Mutating an antibody Fv against a Pseudomonas DUF2591 domain-containing protein

Target, a DUF2591 domain-containing protein from Pseudomonas: MIELETAALEGEPLGWAVGIALGLHLEVAPPEYGNCWRTFARYRYIATERIARYNPHEDWALGGPVSEMLELSTGPAEWDRDGKCVLRRAQAKGTDVCFEHASQLVASMRAVVYARLGRTVLVPKELC

Starting Fv, with each chain numbered sequentially: VH: QVQLQQSGPELVKPGVSVKISCKASGYTFINYPMYWVKQRPGQGLEWIGWINIYLGTTKYNEKFKGKATLTADTSSSTASMQLSSLTSEDSAVYFCARSQDFAGDYWGQGTSVTVSS VL: DIVLTQSPASLAVSLGQRATISCRASESLTDNGKISLNWYQQKPGQPPKLLIYRASNLESGIPARFSGSGSRTDFTLTINPVEADDVATYYCQQTLKFPFTFGSGTKLEIK

Predicted starting complex, target first:
């Protein structure tokens, strides 16, 4: 496990941190078939288990509900000279700091991690 | 690195207003709130209020409503506090501080305001 | 407003010994597992310096001889061992509820 700054999280470390912030049971899978180490969530039911890829930092179906649950303030923030949005920001209700990234989902997931886990988080070394 | 540079000392007469500035560098100004603290000579610390620059909102200690007005200018990365209708009770050192986890993690050097008749 | 009561108001400690500073809050500072109590050091003519955030987290660049503990209403800053550079006034601060209030301070001196 290594300690990372929430404001700098991206990729698999960010996805892991979000899952921890939500209290999910997380597992990391070793590299196979060209893939790097990746995060999976284990969901347990009375008679069965489901294991699924956990990448809320890049999958709106995963990150969108989390963003709504924490009542994030989100949106575009900066534009280039051609009018294209190049930066987005997010801040969770009840927190003081906002987070930025070119991807709205990344900015939003950083805000989620900050709200639940604070300014730093422990992440498996393998994901880095 | 992160630096908060405050404007210089003020010597003023009762009844006027003064504006203290706090210029931020070394970080993304809009992402962190700024709050302000008063310290009278030989006394403790008194929280005045804060400005959330991203959301454009302010919150004040009731003791300072009508006395202090907090603003921020993102183009110059400068937060400001105006103190109005000054009295001798307003003579103090005033600090700006960057908020993280609602704590002041970086502080300006302080601005002395002296109100004399 | 949440009142923070620090004790003692002043404290004299020999070099190399342990200093213990107390902060008691008028209501619990623990909410959903988060503790909203910070510690600052202030030397004359200087701004406050953050030592500990959220009761027990050491701020980056602060020596490990500073530590914080406590929960709910009772909090402690411990300096062990005390060094000459630790002569200062120490303040607790709550950030649970507006306005964010400070304790009255504890002045640390070397015997």
């Amino acid at each position: 496990m290594i300690e990372l700054e929430t404001a700098a999280l991206e990729g698999e470390p960010l996805g892991w941190a979000v899952g921890i912030a939500l209290g999910l049971h997380l597992e990391v899978a070793p590299p196979e078939y060209g893939n790097c180490w990746r995060t999976f969530a284990r969901y347990r039911y009375i008679a069965t288990e489901r294991i699924a890829r956990y990448n809320p930092h890049e999958d709106w179906a995963l990150g969108g509900p989390v963003s709504e649950m924490l009542e994030l303030s989100t949106g575009p923030a900066e534009w280039d000279r051609d009018g294209k949005c190049v930066l987005r920001r997010a801040q969770a209700k009840g927190t003081d700091v906002c987070f930025e990234h070119a991807s709205q989902l990344v900015a939003s997931m950083r805000a989620v991690v900050y709200a639940r886990l604070g300014r730093t988080v422990l992440v498996p070394k393998e994901l880095c | 690195q992160v630096q908060l540079q405050q404007s210089g000392p003020e010597l003023v007469k009762p009844g006027v207003s003064v504006k203290i500035s706090c210029k931020a560098s070394g970080y993304t100004f809009i992402n962190y709130p700024m709050y302000w603290v008063k310290q009278r000579p030989g006394q403790g610390l008194e929280w005045i209020g804060w400005i959330n620059i991203y959301l454009g909102t302010t919150k004040y200690n009731e003791k300072f409503k009508g006395k202090a007005t907090l603003t921020a200018d993102t183009s110059s990365s400068t937060a400001s506090m105006q103190l109005s209708s000054l009295t001798s009770e307003d003579s103090a050192v005033y600090f700006c501080a960057r908020s993280q986890d609602f704590a002041g993690d970086y502080w300006g050097q302080g601005t002395s305001v002296t109100v004399s008749s | 407003d949440i009142v923070l009561t620090q004790s003692p108001a002043s404290l004299a400690v020999s070099l190399g010994q342990r200093a213990t500073i107390s902060c008691r809050a008028s209501e619990s500072l623990t909410d959903n597992g988060k503790i909203s109590l910070n510690w600052y050091q202030q030397k004359p003519g200087q701004p406050p310096k953050l030592l500990i955030y959220r009761a027990s987290n050491l701020e980056s660049g602060i020596p490990a001889r500073f530590s914080g503990s406590g929960s709910r209403t009772d909090f402690t800053l411990t300096i062990n061992p005390v060094e000459a550079d630790d002569v200062a006034t120490y303040y607790c601060q709550q950030t649970l509820k507006f306005p964010f209030t400070f304790g009255s301070g504890t002045k640390l001196e070397i015997k």

Every structure and binding outcome here was computed rather than measured.

The first variant combined H:Phe102Trp in the heavy chain with L:Tyr53Leu in the light chain, and predicted affinity fell sharply from that of the incumbent, the starting Fv. H:Phe102, in CDR-H3, had rested against the target's Gly94, Thr95 and Asp96, with a backbone hydrogen bond to Asp96. The framework residue L:Tyr53 had lain against target Arg119. The variant could not be placed reliably on the target, and the two mutations' effects could not be separated.

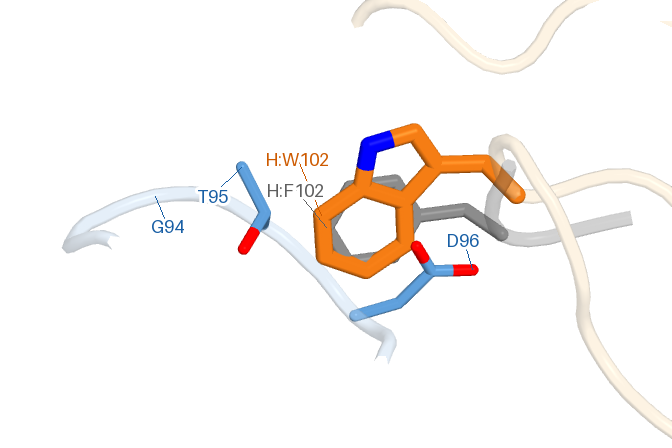
H:Phe102Trp, with the old side chain in gray, the new one in orange, and target Gly94, Thr95 and Asp96 in blue. Throughout, dashed lines are the polar contacts of just the one model drawn; the discussion ignores those that don't recur across predictions.

The H:Tyr32Glu variant was predicted to bind far less tightly than the incumbent. This CDR-H1 tyrosine had covered target Val97, and no dependable complex emerged with glutamate. A carboxylate was probably a poor substitute for an aromatic ring beside a hydrophobic side chain.

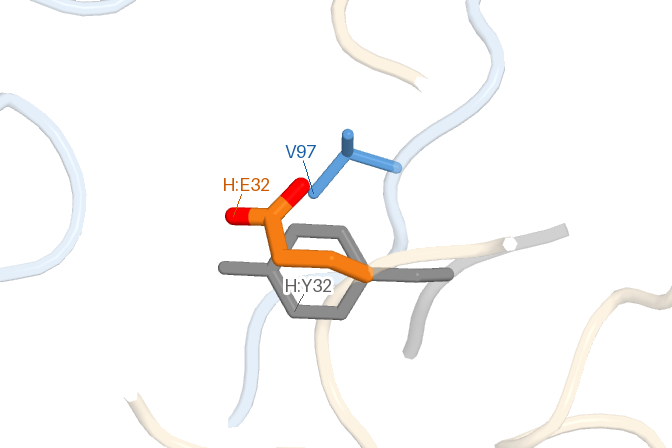
H:Tyr32Glu beside target Val97.

The thing to know about H:Tyr54Thr with H:Ser99Arg is that the pair greatly weakened the modelled interaction. H:Tyr54, in CDR-H2, had hydrogen-bonded to target Ser73 and touched Arg89, Gln91 and Cys98, while H:Ser99, in CDR-H3, had hydrogen-bonded to target Asp96. The new contacts were uncertain. Threonine may have been too short, arginine too bulky, or both.

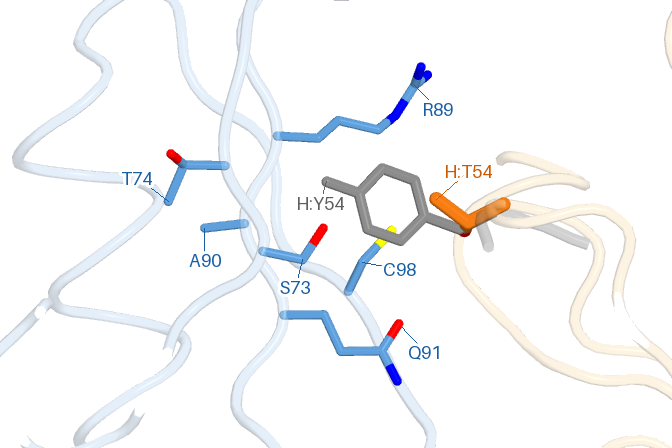
H:Tyr54Thr laid onto the earlier design's pose, near target Ser73, Arg89, Gln91 and Cys98.

L:Tyr53Met versus the incumbent, in predicted binding, was a large advantage to the incumbent. The variant had no convincing binding mode, although methionine kept a sizeable hydrophobic side chain here. That suggested target Arg119 favored the flat tyrosine ring, a common stacking partner for arginine.

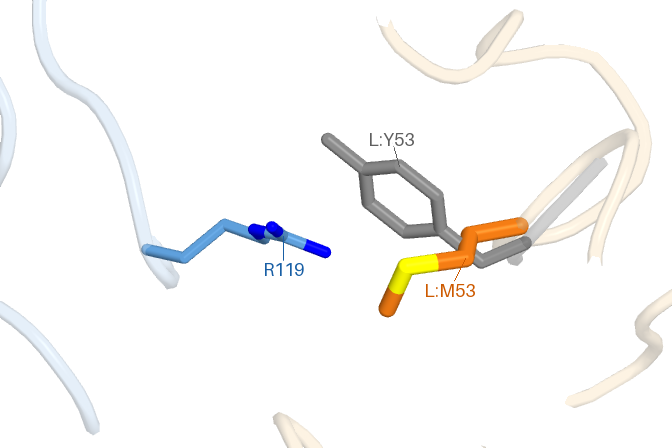
L:Tyr53Met superimposed on the earlier pose, beside target Arg119.

The variant carrying H:Tyr32Arg and L:Tyr53Met was a far worse predicted binder than the incumbent. It removed the rings that had met target Val97 and Arg119, and its placement was unreliable. Since L:Tyr53Met had already been very costly alone, this said little about arginine at H:32.

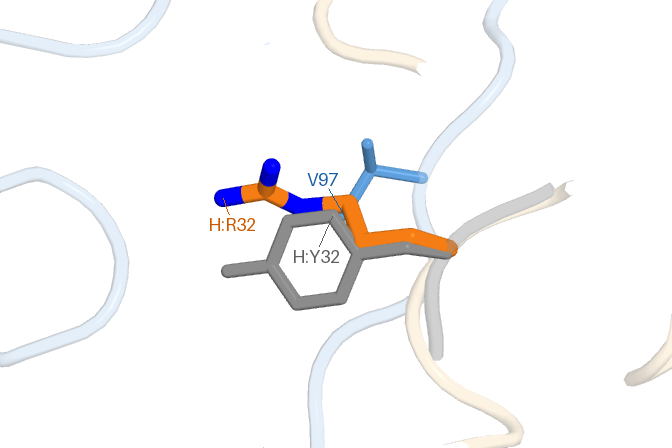
H:Tyr32Arg overlaid on the earlier pose, next to target Val97.

Predicted affinity for the H:Phe102Asn variant dropped steeply. No trustworthy complex remained to inspect. Asparagine could in principle have kept the backbone hydrogen bond to target Asp96, so the likelier loss was the broad nonpolar face that phenylalanine had laid against the Gly94 to Asp96 loop.

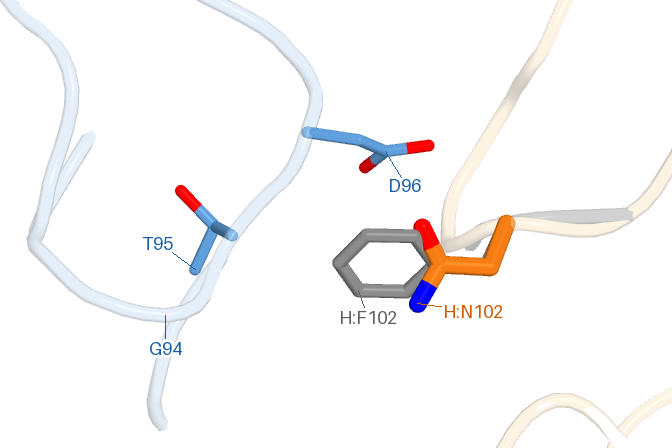
H:Phe102Asn laid onto the earlier pose, with target Gly94, Thr95 and Asp96.

With H:Ile30Met and H:Asp101Phe, the Fv was expected to bind much less tightly than the incumbent. H:Ile30, in CDR-H1, had touched target Arg89, and the backbone of H:Asp101, in CDR-H3, had hydrogen-bonded to target Asp96 and Tyr114. A bulky ring might have displaced that backbone, but the new geometry was uncertain and neither mutation was tested alone.

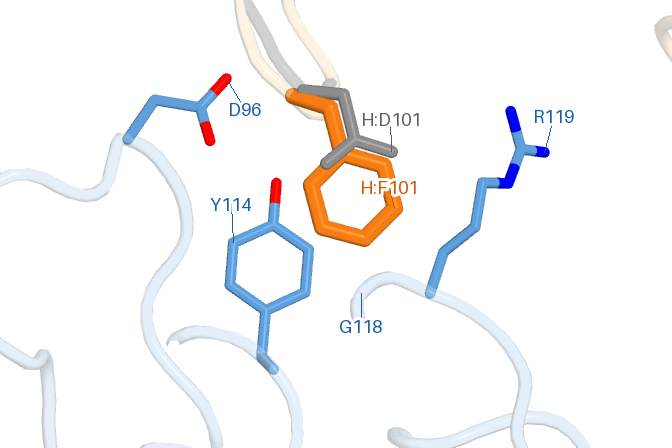
H:Asp101Phe superimposed on the earlier pose, among target Asp96, Tyr114, Gly118 and Arg119.

The point about L:Lys34Tyr is that it severely weakened the predicted interaction. This CDR-L1 lysine had made no consistent contact with the target, and the variant gave no reliable structure of the complex, so the contacts did not explain the result.

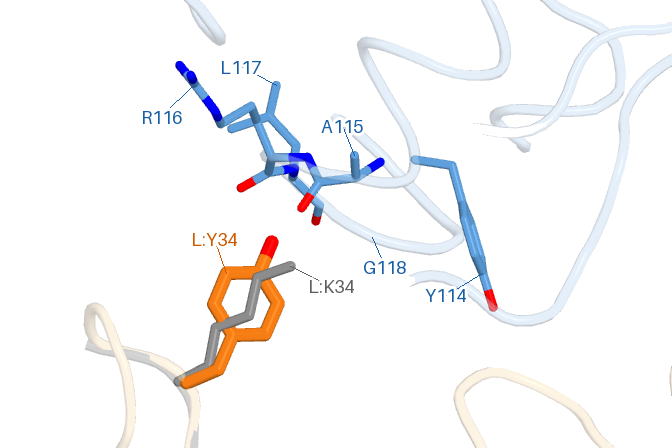
L:Lys34Tyr overlaid on the earlier pose, near target Tyr114 through Gly118.

Between H:Phe102Leu and the incumbent, computed binding favored the incumbent by a wide margin. Leucine preserved hydrophobicity, yet the variant found no clear position on the target. Together with the asparagine result, this suggested that the target's Gly94 to Asp96 loop needed the size and flatness of the phenyl ring.

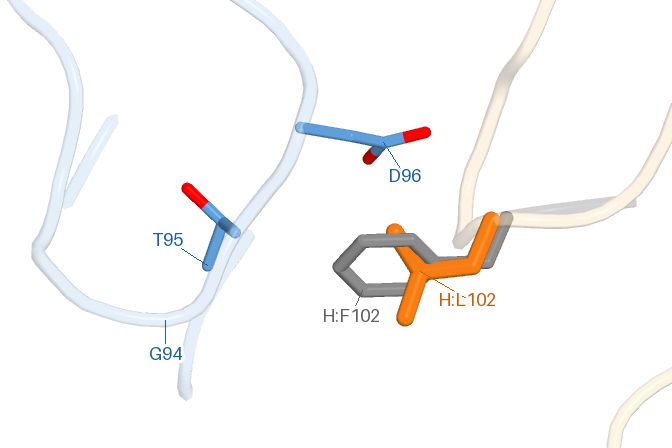
H:Phe102Leu beside target Gly94, Thr95 and Asp96.

The H:Asp101Glu variant was a better predicted binder than the incumbent and replaced it. Glutamate kept the backbone hydrogen bonds to target Asp96 and Tyr114, added packing against Tyr114, Gly118 and Arg119, and hydrogen-bonded to the Arg119 backbone. One extra methylene apparently let the same charge reach a loop that aspartate had fallen short of. H:Glu101 was carried forward.

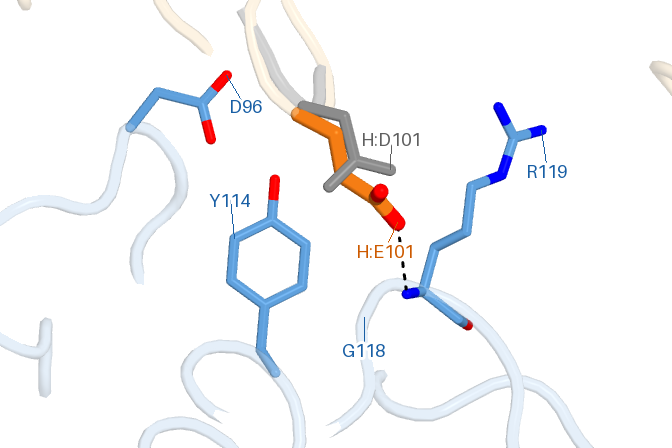
H:Asp101Glu among target Asp96, Tyr114, Gly118 and Arg119.

With H:Ser99His added, predicted affinity went far down. Serine had hydrogen-bonded to target Asp96, whereas the histidine variant could not be positioned with confidence. Histidine can form hydrogen bonds too, so its size was the likelier problem, with several heavy-chain residues already gathered around that aspartate.

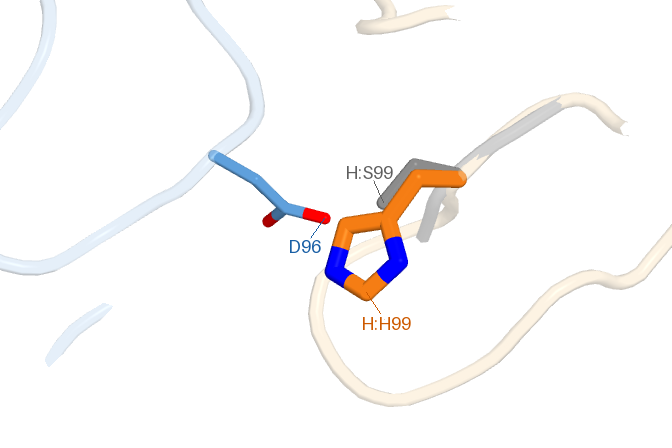
H:Ser99His laid onto the earlier pose, beside target Asp96.

The L:Tyr53Lys variant was modelled as binding far less tightly than the incumbent. Its contacts were unresolved, but lysine would have put a positive charge beside target Arg119. Repulsion may have contributed, though neutral methionine had also fared badly, making the missing ring the simpler explanation.

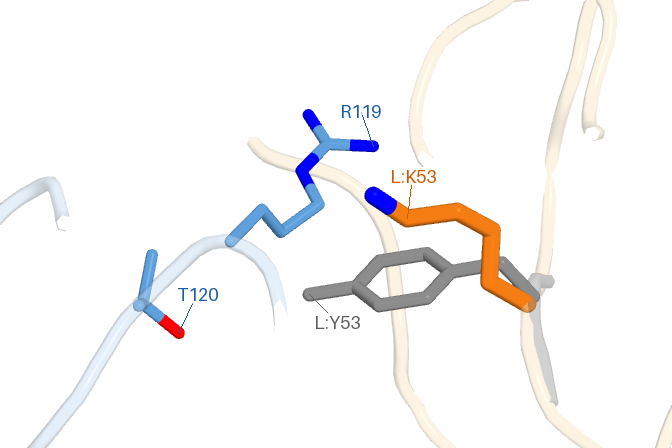
L:Tyr53Lys superimposed on the earlier pose, near target Arg119 and Thr120.

What to know about H:Tyr54Phe is that it left the predicted interaction about as strong as before, so the incumbent stayed. In that incumbent, H:Tyr54 touched target Arg89, Gln91 and Cys98 but no longer showed its original hydrogen bonds to Ser73. Phenylalanine kept the packing and also met Ser73, Thr74 and Gly75. The hydroxyl therefore seemed dispensable.

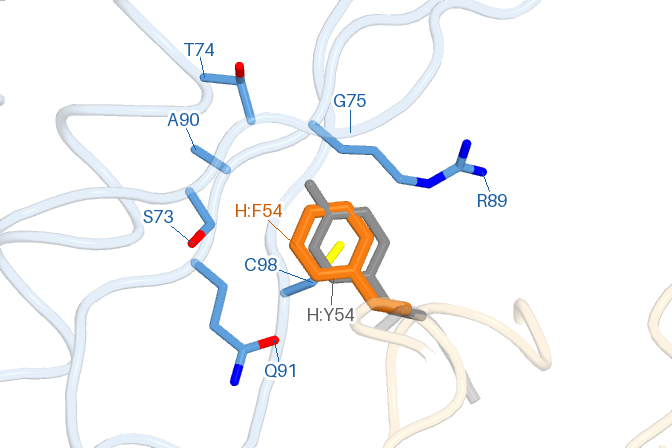
H:Tyr54Phe with target Ser73 through Gly75, Arg89 through Gln91, and Cys98.

For H:Tyr54Phe plus H:Glu101Leu versus the incumbent, the advantage in predicted binding went to the incumbent. H:Phe54 matched tyrosine's contacts. H:Leu101 retained the backbone hydrogen bonds to target Asp96 and Tyr114 and still leaned on Tyr114 and Arg119, but lost the Gly118 contact and the hydrogen bond to the Arg119 backbone. As H:Tyr54Phe alone had been about neutral, the missing carboxylate was the probable cause.

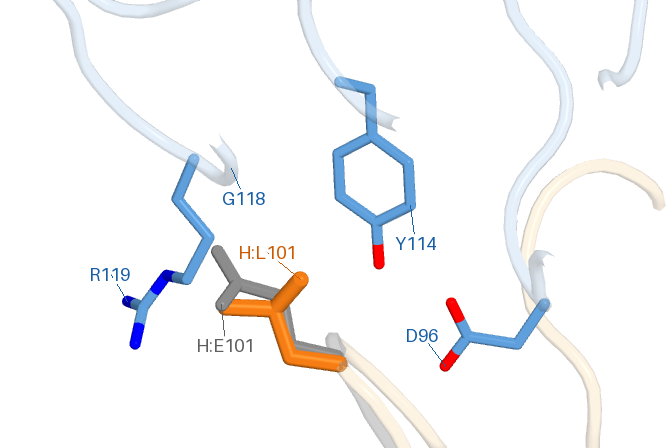
H:Glu101Leu among target Asp96, Tyr114, Gly118 and Arg119.

The variant with H:Pro33Ser and H:Tyr54Trp was a far better predicted binder than the incumbent, and both mutations were kept. H:Pro33, in CDR-H1, had simply rested against target Asp96. Serine held that contact and added hydrogen bonds to the Asp96 backbone, plausibly because it has the backbone NH and hydroxyl that proline lacks. The larger ring of H:Trp54 still covered target Arg89, Gln91 and Cys98 and spread across the strand residues Ser73, Thr74 and Ala90.

Nearby, H:Asn52 gained a hydrogen bond to target Gln91, H:Leu55 reached target Ser73, and H:Asn31 traded a hydrogen bond to target Glu100 for packing against it. Neither mutation was tried alone, so the gain belonged to the pair.

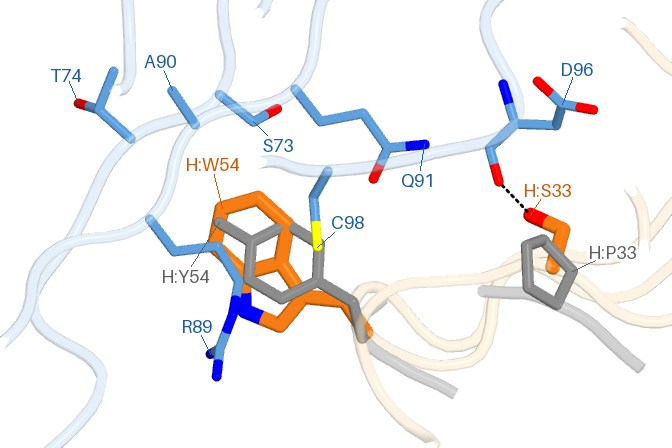
H:Tyr54Trp and H:Pro33Ser with target Ser73, Thr74, Arg89 through Gln91, Asp96 and Cys98.

The best design overall carried H:Pro33Ser, H:Tyr54Trp and H:Asp101Glu, and was predicted to bind far better than the starting Fv: VH: QVQLQQSGPELVKPGVSVKISCKASGYTFINYSMYWVKQRPGQGLEWIGWINIWLGTTKYNEKFKGKATLTADTSSSTASMQLSSLTSEDSAVYFCARSQEFAGDYWGQGTSVTVSS VL: DIVLTQSPASLAVSLGQRATISCRASESLTDNGKISLNWYQQKPGQPPKLLIYRASNLESGIPARFSGSGSRTDFTLTINPVEADDVATYYCQQTLKFPFTFGSGTKLEIK

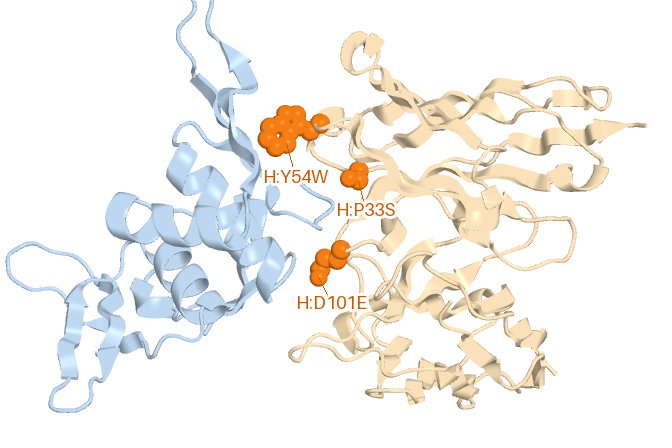
The final complex, with the target in pale blue, the Fv in pale orange, and the side chains changed from the start as orange spheres.

For this target, the predictions favored a binder that surrounded the Asp96 loop with small hydrogen-bonding residues, H:Ser33 and H:Ser99, and with the rings of H:Tyr32, H:Trp50 and H:Phe102. The target strands bearing Ser73, Arg89 and Gln91 suited an aromatic residue at H:54, with tryptophan alongside H:Ser33 doing best. Around target Arg119, the preferred arrangement combined the reach and carboxylate of H:Glu101, which also formed a salt bridge to it in the final model, with the ring of L:Tyr53 and a salt bridge from L:Glu59. H:Trp50 and L:Glu59 were never varied, so their roles rested on contacts alone.

The predictions argued against nonaromatic replacements at H:32, H:102 and L:53, bulk at H:99, and hydrophobic side chains at H:101. They also favored lysine over tyrosine at L:34, a position that looked idle at first but hydrogen-bonded to the backbone of target Ala115 in the final model.